Engineer: The target is a putative pterin-4-alpha-carbinolamine dehydratase from Alphaproteobacteria: MKNEPLDRSAIIAGLVPLKDWQLTPEDVLPQVIEKNYTFKDFNAAFGFMGRVALMAERANHHPEFHNRYRQVTIRWATHSVRGITALDLEMAKICDQLATDSGIKA

The starting binder is a nanobody, numbered sequentially along its chain: EVQLVESGGGLVQPGGSLRLSCAASGRTSGIDIMAWFRQAPGQEREFVAGIDLVEDSPLYADSVRGRFTNSRDNSKNTLYLQMNSLRAEDTAVYYCAALVVTDNRGSNRVEITPYWGQGTLVTVSS

Where do they meet?

Analyst: Along the target's helix from Arg8 to Val16 and a neighboring loop from Gln22 to Val28. All structures and binding effects here are computed, not measured.

Engineer: What does the binder mutation Arg109→His do? That CDR3 arginine rests against the target's Gln22.

Analyst: The mutant is predicted to bind better and becomes the current lead. Histidine keeps the packing and adds a hydrogen bond to Gln22. That may help, but binder Asp103 and Arg105 lose their grip on the target loop, so the contacts leave the gain partly unexplained.

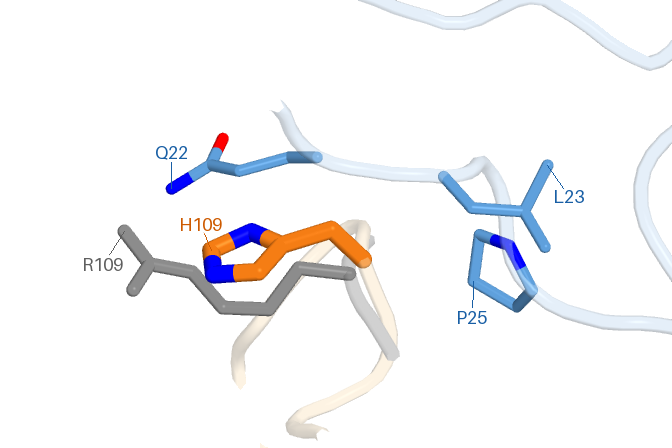
Arg109→His near target Gln22, Leu23 and Pro25, with the old side chain gray, the new orange and the target blue. Dashes in these pictures mark polar contacts in a single prediction; the text goes by what most predictions agree on, which may be fewer bonds.

Engineer: And Leu99→Phe, Asn108→His and Pro114→Trp together? In CDR3, Leu99 contacts target Ala13 and Val16, Asn108 grazes the target loop, and Pro114 meets Val16.

Analyst: Predicted affinity is far lower, and no reliable pose emerges. Bulky rings may crowd the helix, though no single mutation can be blamed.

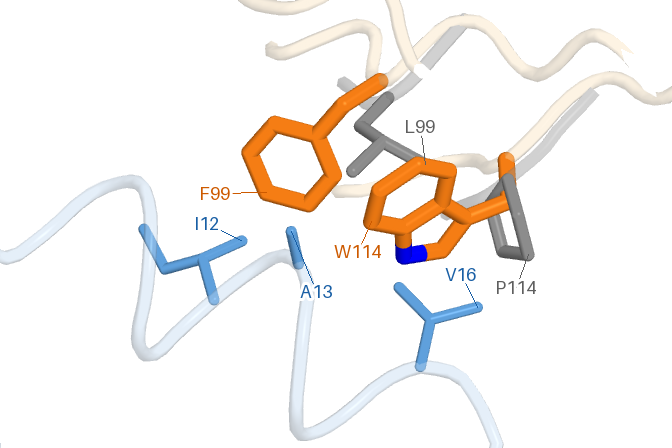
Leu99→Phe and Pro114→Trp, overlaid on the earlier pose beside target Ile12, Ala13 and Val16.

Engineer: What about Arg105→Tyr in CDR3, where the arginine now has no stable partner?

Analyst: The predicted effect is positive, making this the current lead. Tyrosine packs against target Pro25 and Val28 and hydrogen-bonds to Glu26's backbone. Binder Asp103 regains its loop contacts and forms a salt bridge with target Arg8, while Pro114 eases off Val16. A ring with a hydroxyl probably suits this mix of nonpolar side chains and exposed backbone.

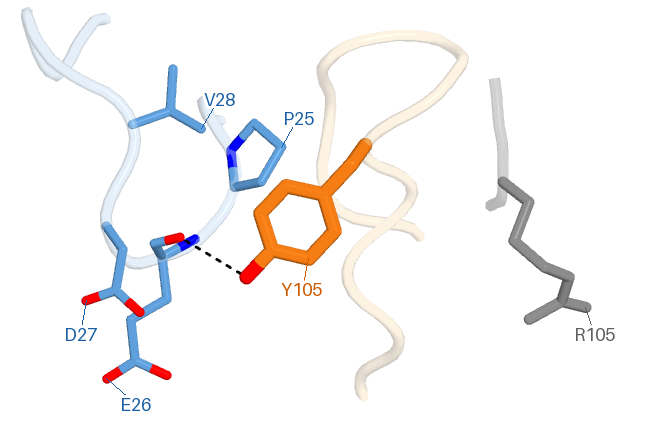
Arg105→Tyr near target Pro25, Glu26, Asp27 and Val28, with the old binder overlaid on the new pose.

Engineer: Take Asp52→Ser and Leu59→Gly in CDR2, plus Asn108→Thr. Asp52 hydrogen-bonds to target Ser9, Leu59 covers Ser9 and Ala10, and Asn108 brushes the loop.

Analyst: This mutant is predicted to bind far worse. All three new residues hardly reach the target. Despite some added packing elsewhere, the Arg8 salt bridge goes, as does Tyr105's hold on Pro25 and Glu26. Shrinking both CDR2 side chains plausibly removes support around Ser9.

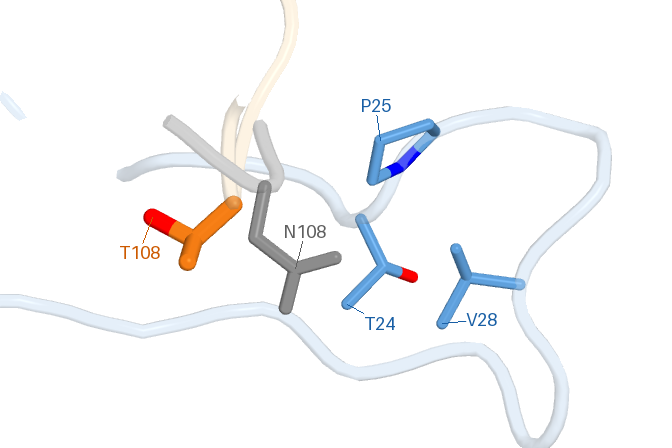
Asn108→Thr beside target Thr24, Pro25 and Val28.

Engineer: How about Asn108→Gly alone, given that the asparagine only skims target Leu23 to Pro25 and Val28?

Analyst: Predicted affinity is about the same, so the current lead stays. Glycine also skims the loop, suggesting the side chain contributes little.

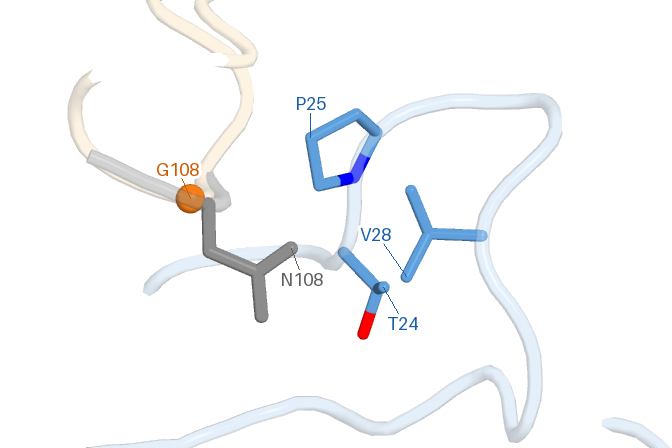
Asn108→Gly beside target Thr24, Pro25 and Val28.

Engineer: Consider Asp52→Leu, Asp103→Ser and Pro114→Ile. Asp52 bonds to target Ser9, Asp103 engages Arg8, Pro25 and Glu26's backbone, and Pro114 just reaches Val16.

Analyst: The predicted effect is strongly negative, with no dependable pose. Leucine's side chain cannot hydrogen-bond and serine cannot form a salt bridge, so two polar anchors may fail together.

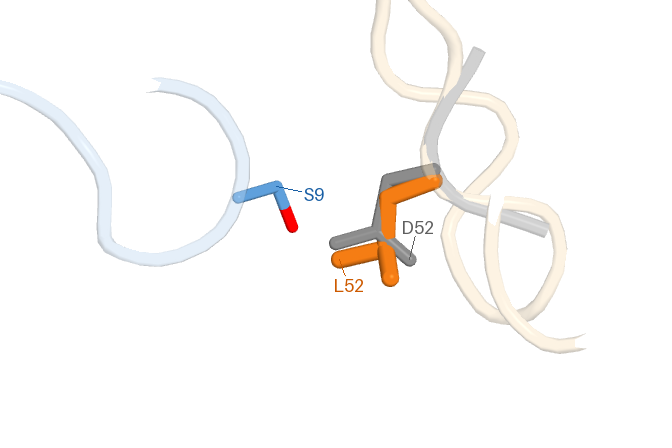
Asp52→Leu, overlaid on the earlier pose near target Ser9.

Engineer: What happens with Ile33→Thr? This CDR1 isoleucine lies against target Ser9 and Ile12.

Analyst: It is predicted to bind far worse. Threonine and neighboring Asp32 both gain hydrogen bonds to Ser9, but the Ile12 packing disappears. Nonpolar contact apparently matters more here than extra polar bonds.

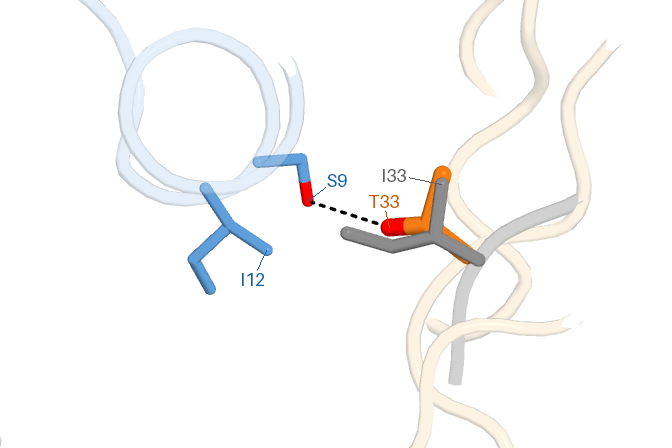
Ile33→Thr beside target Ser9 and Ile12.

Engineer: And Val54→Ile, at a CDR2 position with no lasting target contact?

Analyst: The predicted effect is neutral, and valine stays. Isoleucine likewise finds no partner.

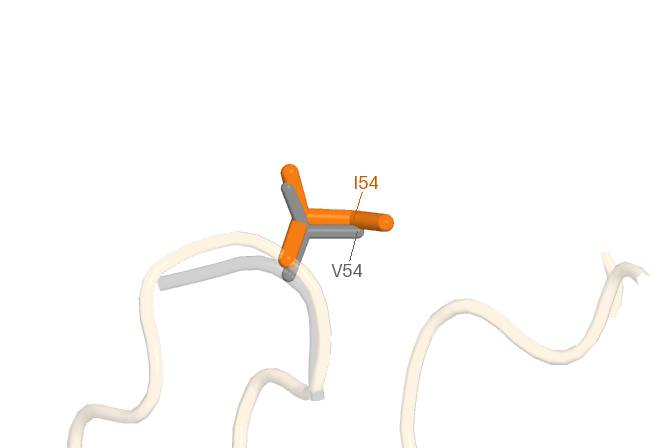
Val54→Ile, with no target residue close enough to draw.

Engineer: Suppose we combine Val101→Ile, Asn108→Gly and Ile112→Arg in CDR3. Val101 touches target Ile12, Asn108 grazes the loop, and Ile112 sits against Ile12 and Leu15.

Analyst: Predicted affinity is far lower, and the pose cannot be placed with confidence. Glycine is tolerated alone, which points toward the other two. A charged arginine against that nonpolar patch is the likelier problem, though it is not isolated.

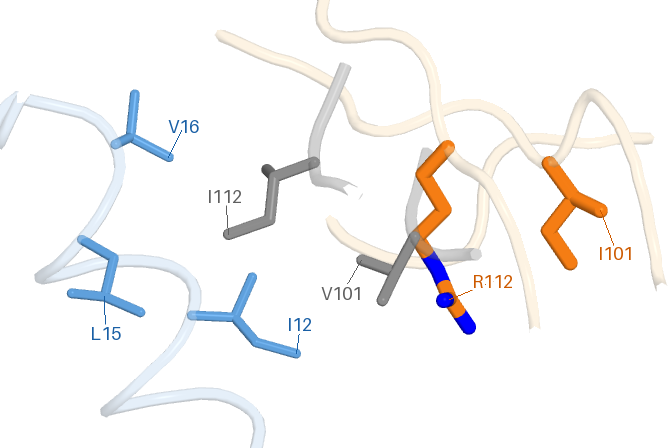
Ile112→Arg and Val101→Ile, overlaid on the earlier pose near target Ile12, Leu15 and Val16.

Engineer: What of Ser57→Thr in CDR2, where serine stays clear of the target?

Analyst: Predicted binding is essentially unchanged, and serine is kept. Threonine makes no steady contact either, although binder Ile112 slips off target Leu15.

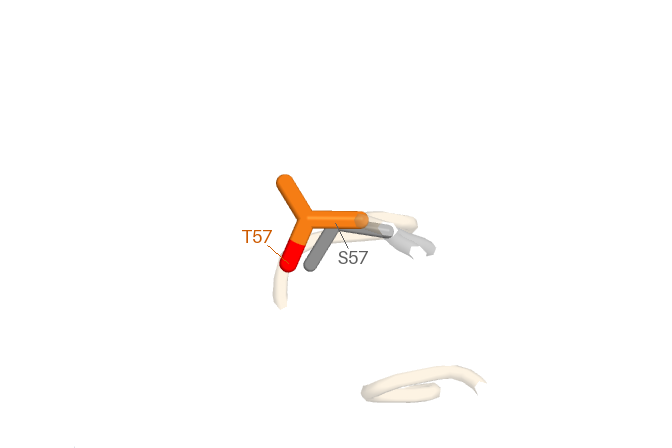
Ser57→Thr, with no target residue within drawing range.

Engineer: How do Glu55→Lys in CDR2, Thr102→Val in CDR3 and Asn108→Gly fare together? The first two lack steady contacts, and Asn108 brushes the loop.

Analyst: The mutant is predicted to bind better, and all three enter the current lead. Lys55 and Val102 still have no partners and Gly108 only grazes the loop, so contacts do not explain the gain.

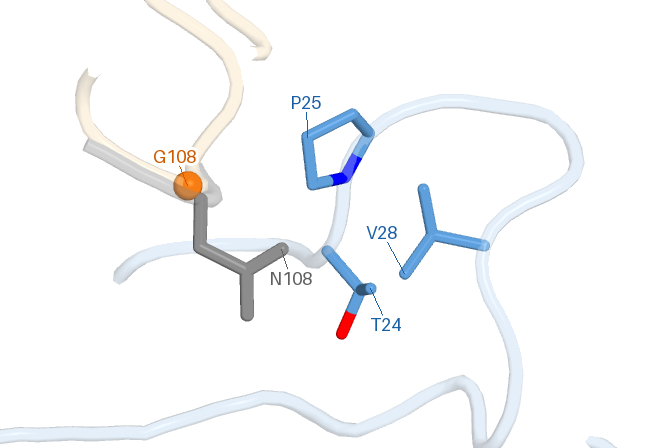
Asn108→Gly near target Thr24, Pro25 and Val28.

Engineer: Now Ser57→Thr, Val100→Arg and Pro114→Ala? Of these, only Pro114 contacts the target, at Val16.

Analyst: Predicted affinity is similar, so none is kept. Thr57 and Arg100 find no partners, and alanine scarcely reaches Val16. Binder Asp103 gains packing on target Glu26 while Ile112 loses Leu15. Proline's contact appears dispensable in this combination.

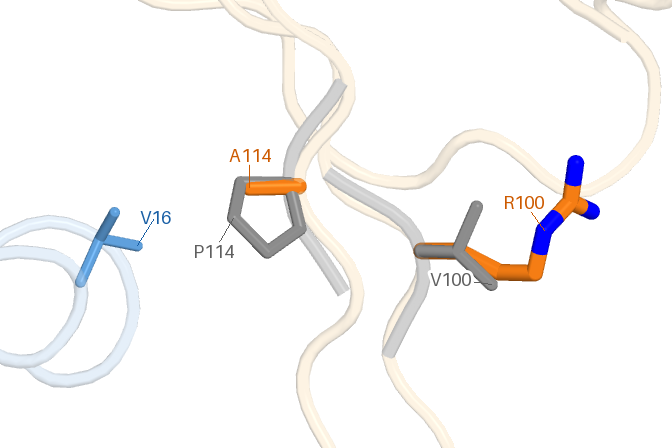
Pro114→Ala and Val100→Arg, with target Val16.

Engineer: What if we restore starting residues with Lys55→Glu, Tyr105→Arg and His109→Arg? Lys55 has no partner, Tyr105 holds target Pro25, Glu26 and Val28, and His109 meets Gln22.

Analyst: The predicted effect is negative. Glu55 and Arg105 make no steady contacts, while Arg109 packs and hydrogen-bonds with Gln22, so that bond is not unique to histidine. Losing the tyrosine is a likely contributor, consistent with its earlier gain.

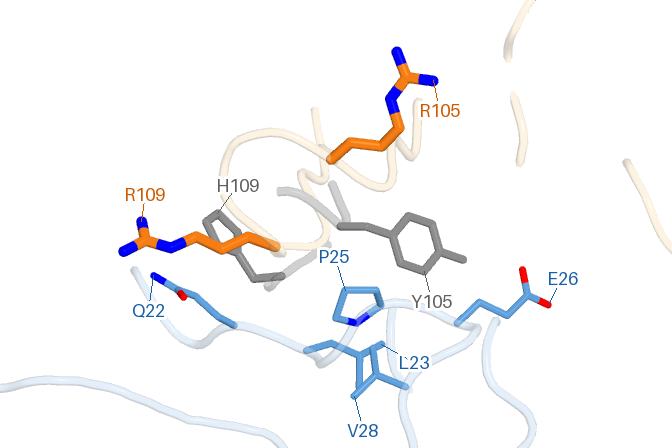
His109→Arg and Tyr105→Arg near target Gln22, Pro25, Glu26 and Val28.

Engineer: And Val101→Pro, Asp103→Leu and Gly108→Ser? Val101 contacts target Ile12, Asp103 links Arg8 with Pro25 and Glu26, and Gly108 skims the loop.

Analyst: This one is predicted to bind far worse. Proline hardly meets Ile12, and leucine and serine only brush Pro25. New contacts form elsewhere, but the salt bridge, Asp52's bond to Ser9 and Tyr105's packing on Pro25 all go. The lost charge, a proline-altered CDR3 backbone, or both could be responsible.

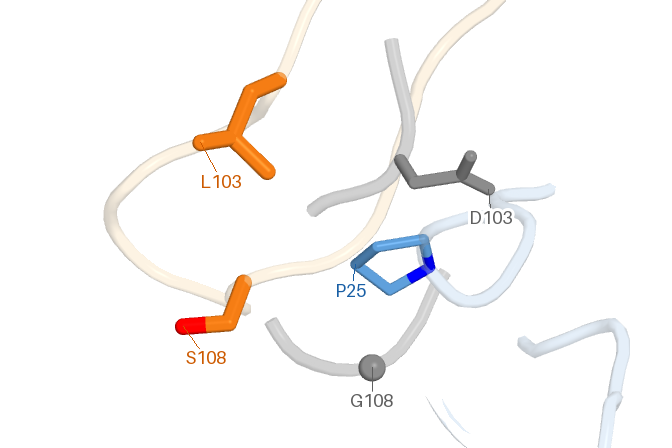
Asp103→Leu and Gly108→Ser near target Pro25, with the old binder overlaid on the new pose.

Engineer: What does Ser57→Thr alone do in the current lead, where serine still has no partner?

Analyst: The predicted effect is again neutral, with threonine off the interface. Serine remains.

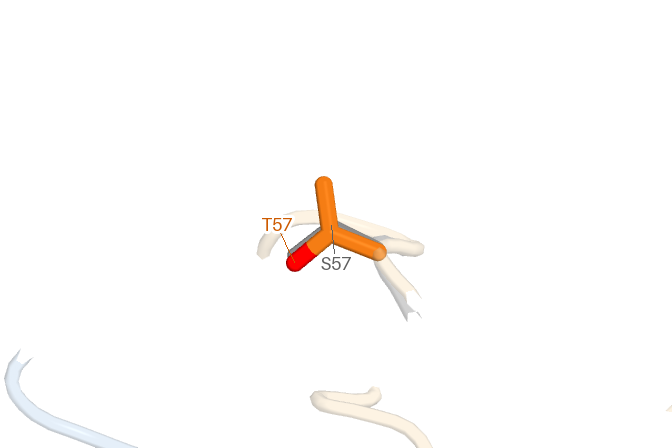
Ser57→Thr, with no target residue near enough to show.

Engineer: And Gly106→Glu, at a CDR3 position without steady target contact?

Analyst: It is predicted to bind about equally well and is not adopted. The glutamate engages nothing, which probably explains the tolerance.

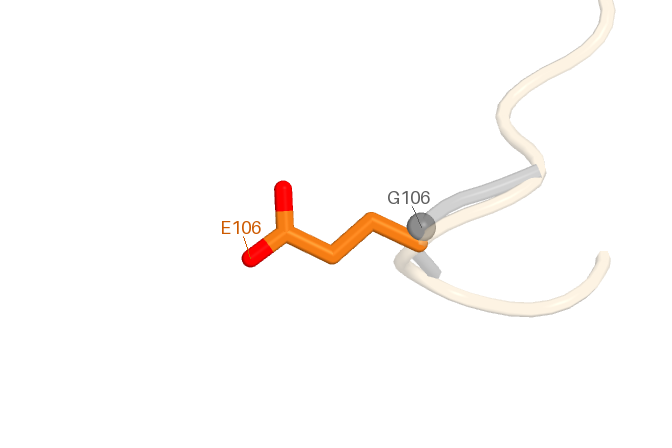
Gly106→Glu, with no target residue close enough to appear.

Engineer: What about Leu59→Lys? The leucine packs against target Ser9 and Ala10.

Analyst: Predicted affinity is lower. Lysine forms a salt bridge with target Asp7, but gives up the leucine's packing, and binder Asp52 loses its hydrogen bond to Ser9. The new charge pair apparently cannot repay those losses.

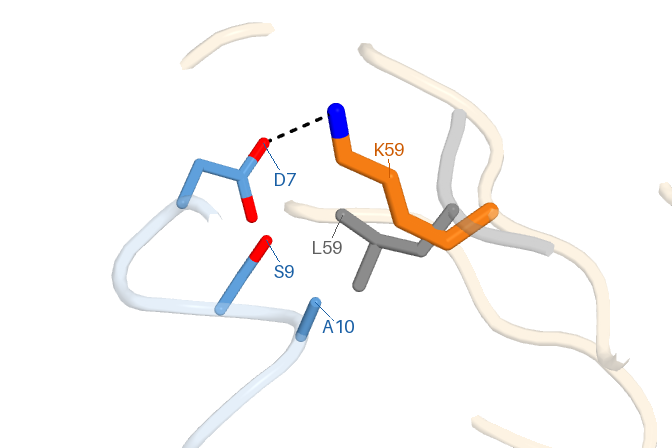
Leu59→Lys beside target Asp7, Ser9 and Ala10.

Engineer: Which design comes out best overall?

Analyst: The one carrying Glu55→Lys, Thr102→Val, Arg105→Tyr, Asn108→Gly and Arg109→His. It is predicted to bind far better than the start, with moderate confidence in the modelled interface: EVQLVESGGGLVQPGGSLRLSCAASGRTSGIDIMAWFRQAPGQEREFVAGIDLVKDSPLYADSVRGRFTNSRDNSKNTLYLQMNSLRAEDTAVYYCAALVVVDNYGSGHVEITPYWGQGTLVTVSS

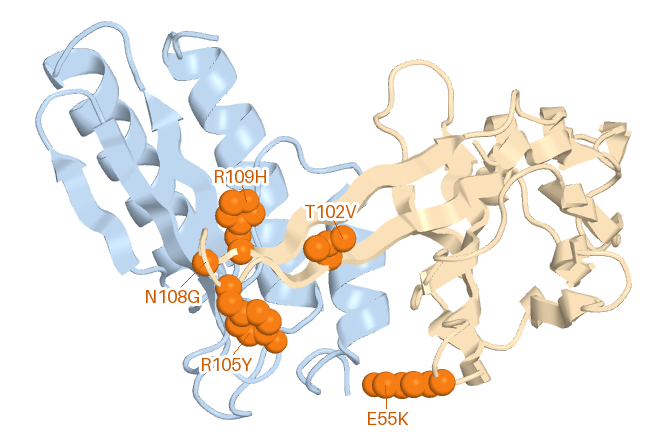
The final complex, with the target pale blue, the binder pale orange and side chains differing from the start as orange spheres.

Engineer: So what does this target want from a binder?

Analyst: The predictions favor nonpolar cover for its helix. Binder Ile33, Val101 and Ile112 surround target Ile12, and Leu59 covers Ser9 and Ala10. Leu99, Pro114 and framework Phe37, Phe47 and Trp116 meet Ala13 or Val16.

Along the target loop, they favor tyrosine at binder position 105 against Pro25 and Val28, histidine at 109 against Gln22, and retain Val110's backbone hydrogen bond to Leu23. Binder Asp52 and Asp103 appear to be polar anchors for Ser9 and Arg8, although both are only replaced in combinations.

They argue against trading the packing at binder positions 33 or 59 for hydrogen bonds or salt bridges and, less certainly, against adding bulk at 99 and 114 or charge at 112. Positions 54, 57, 106 and 108 tolerate the single mutations tried, with little predicted gain.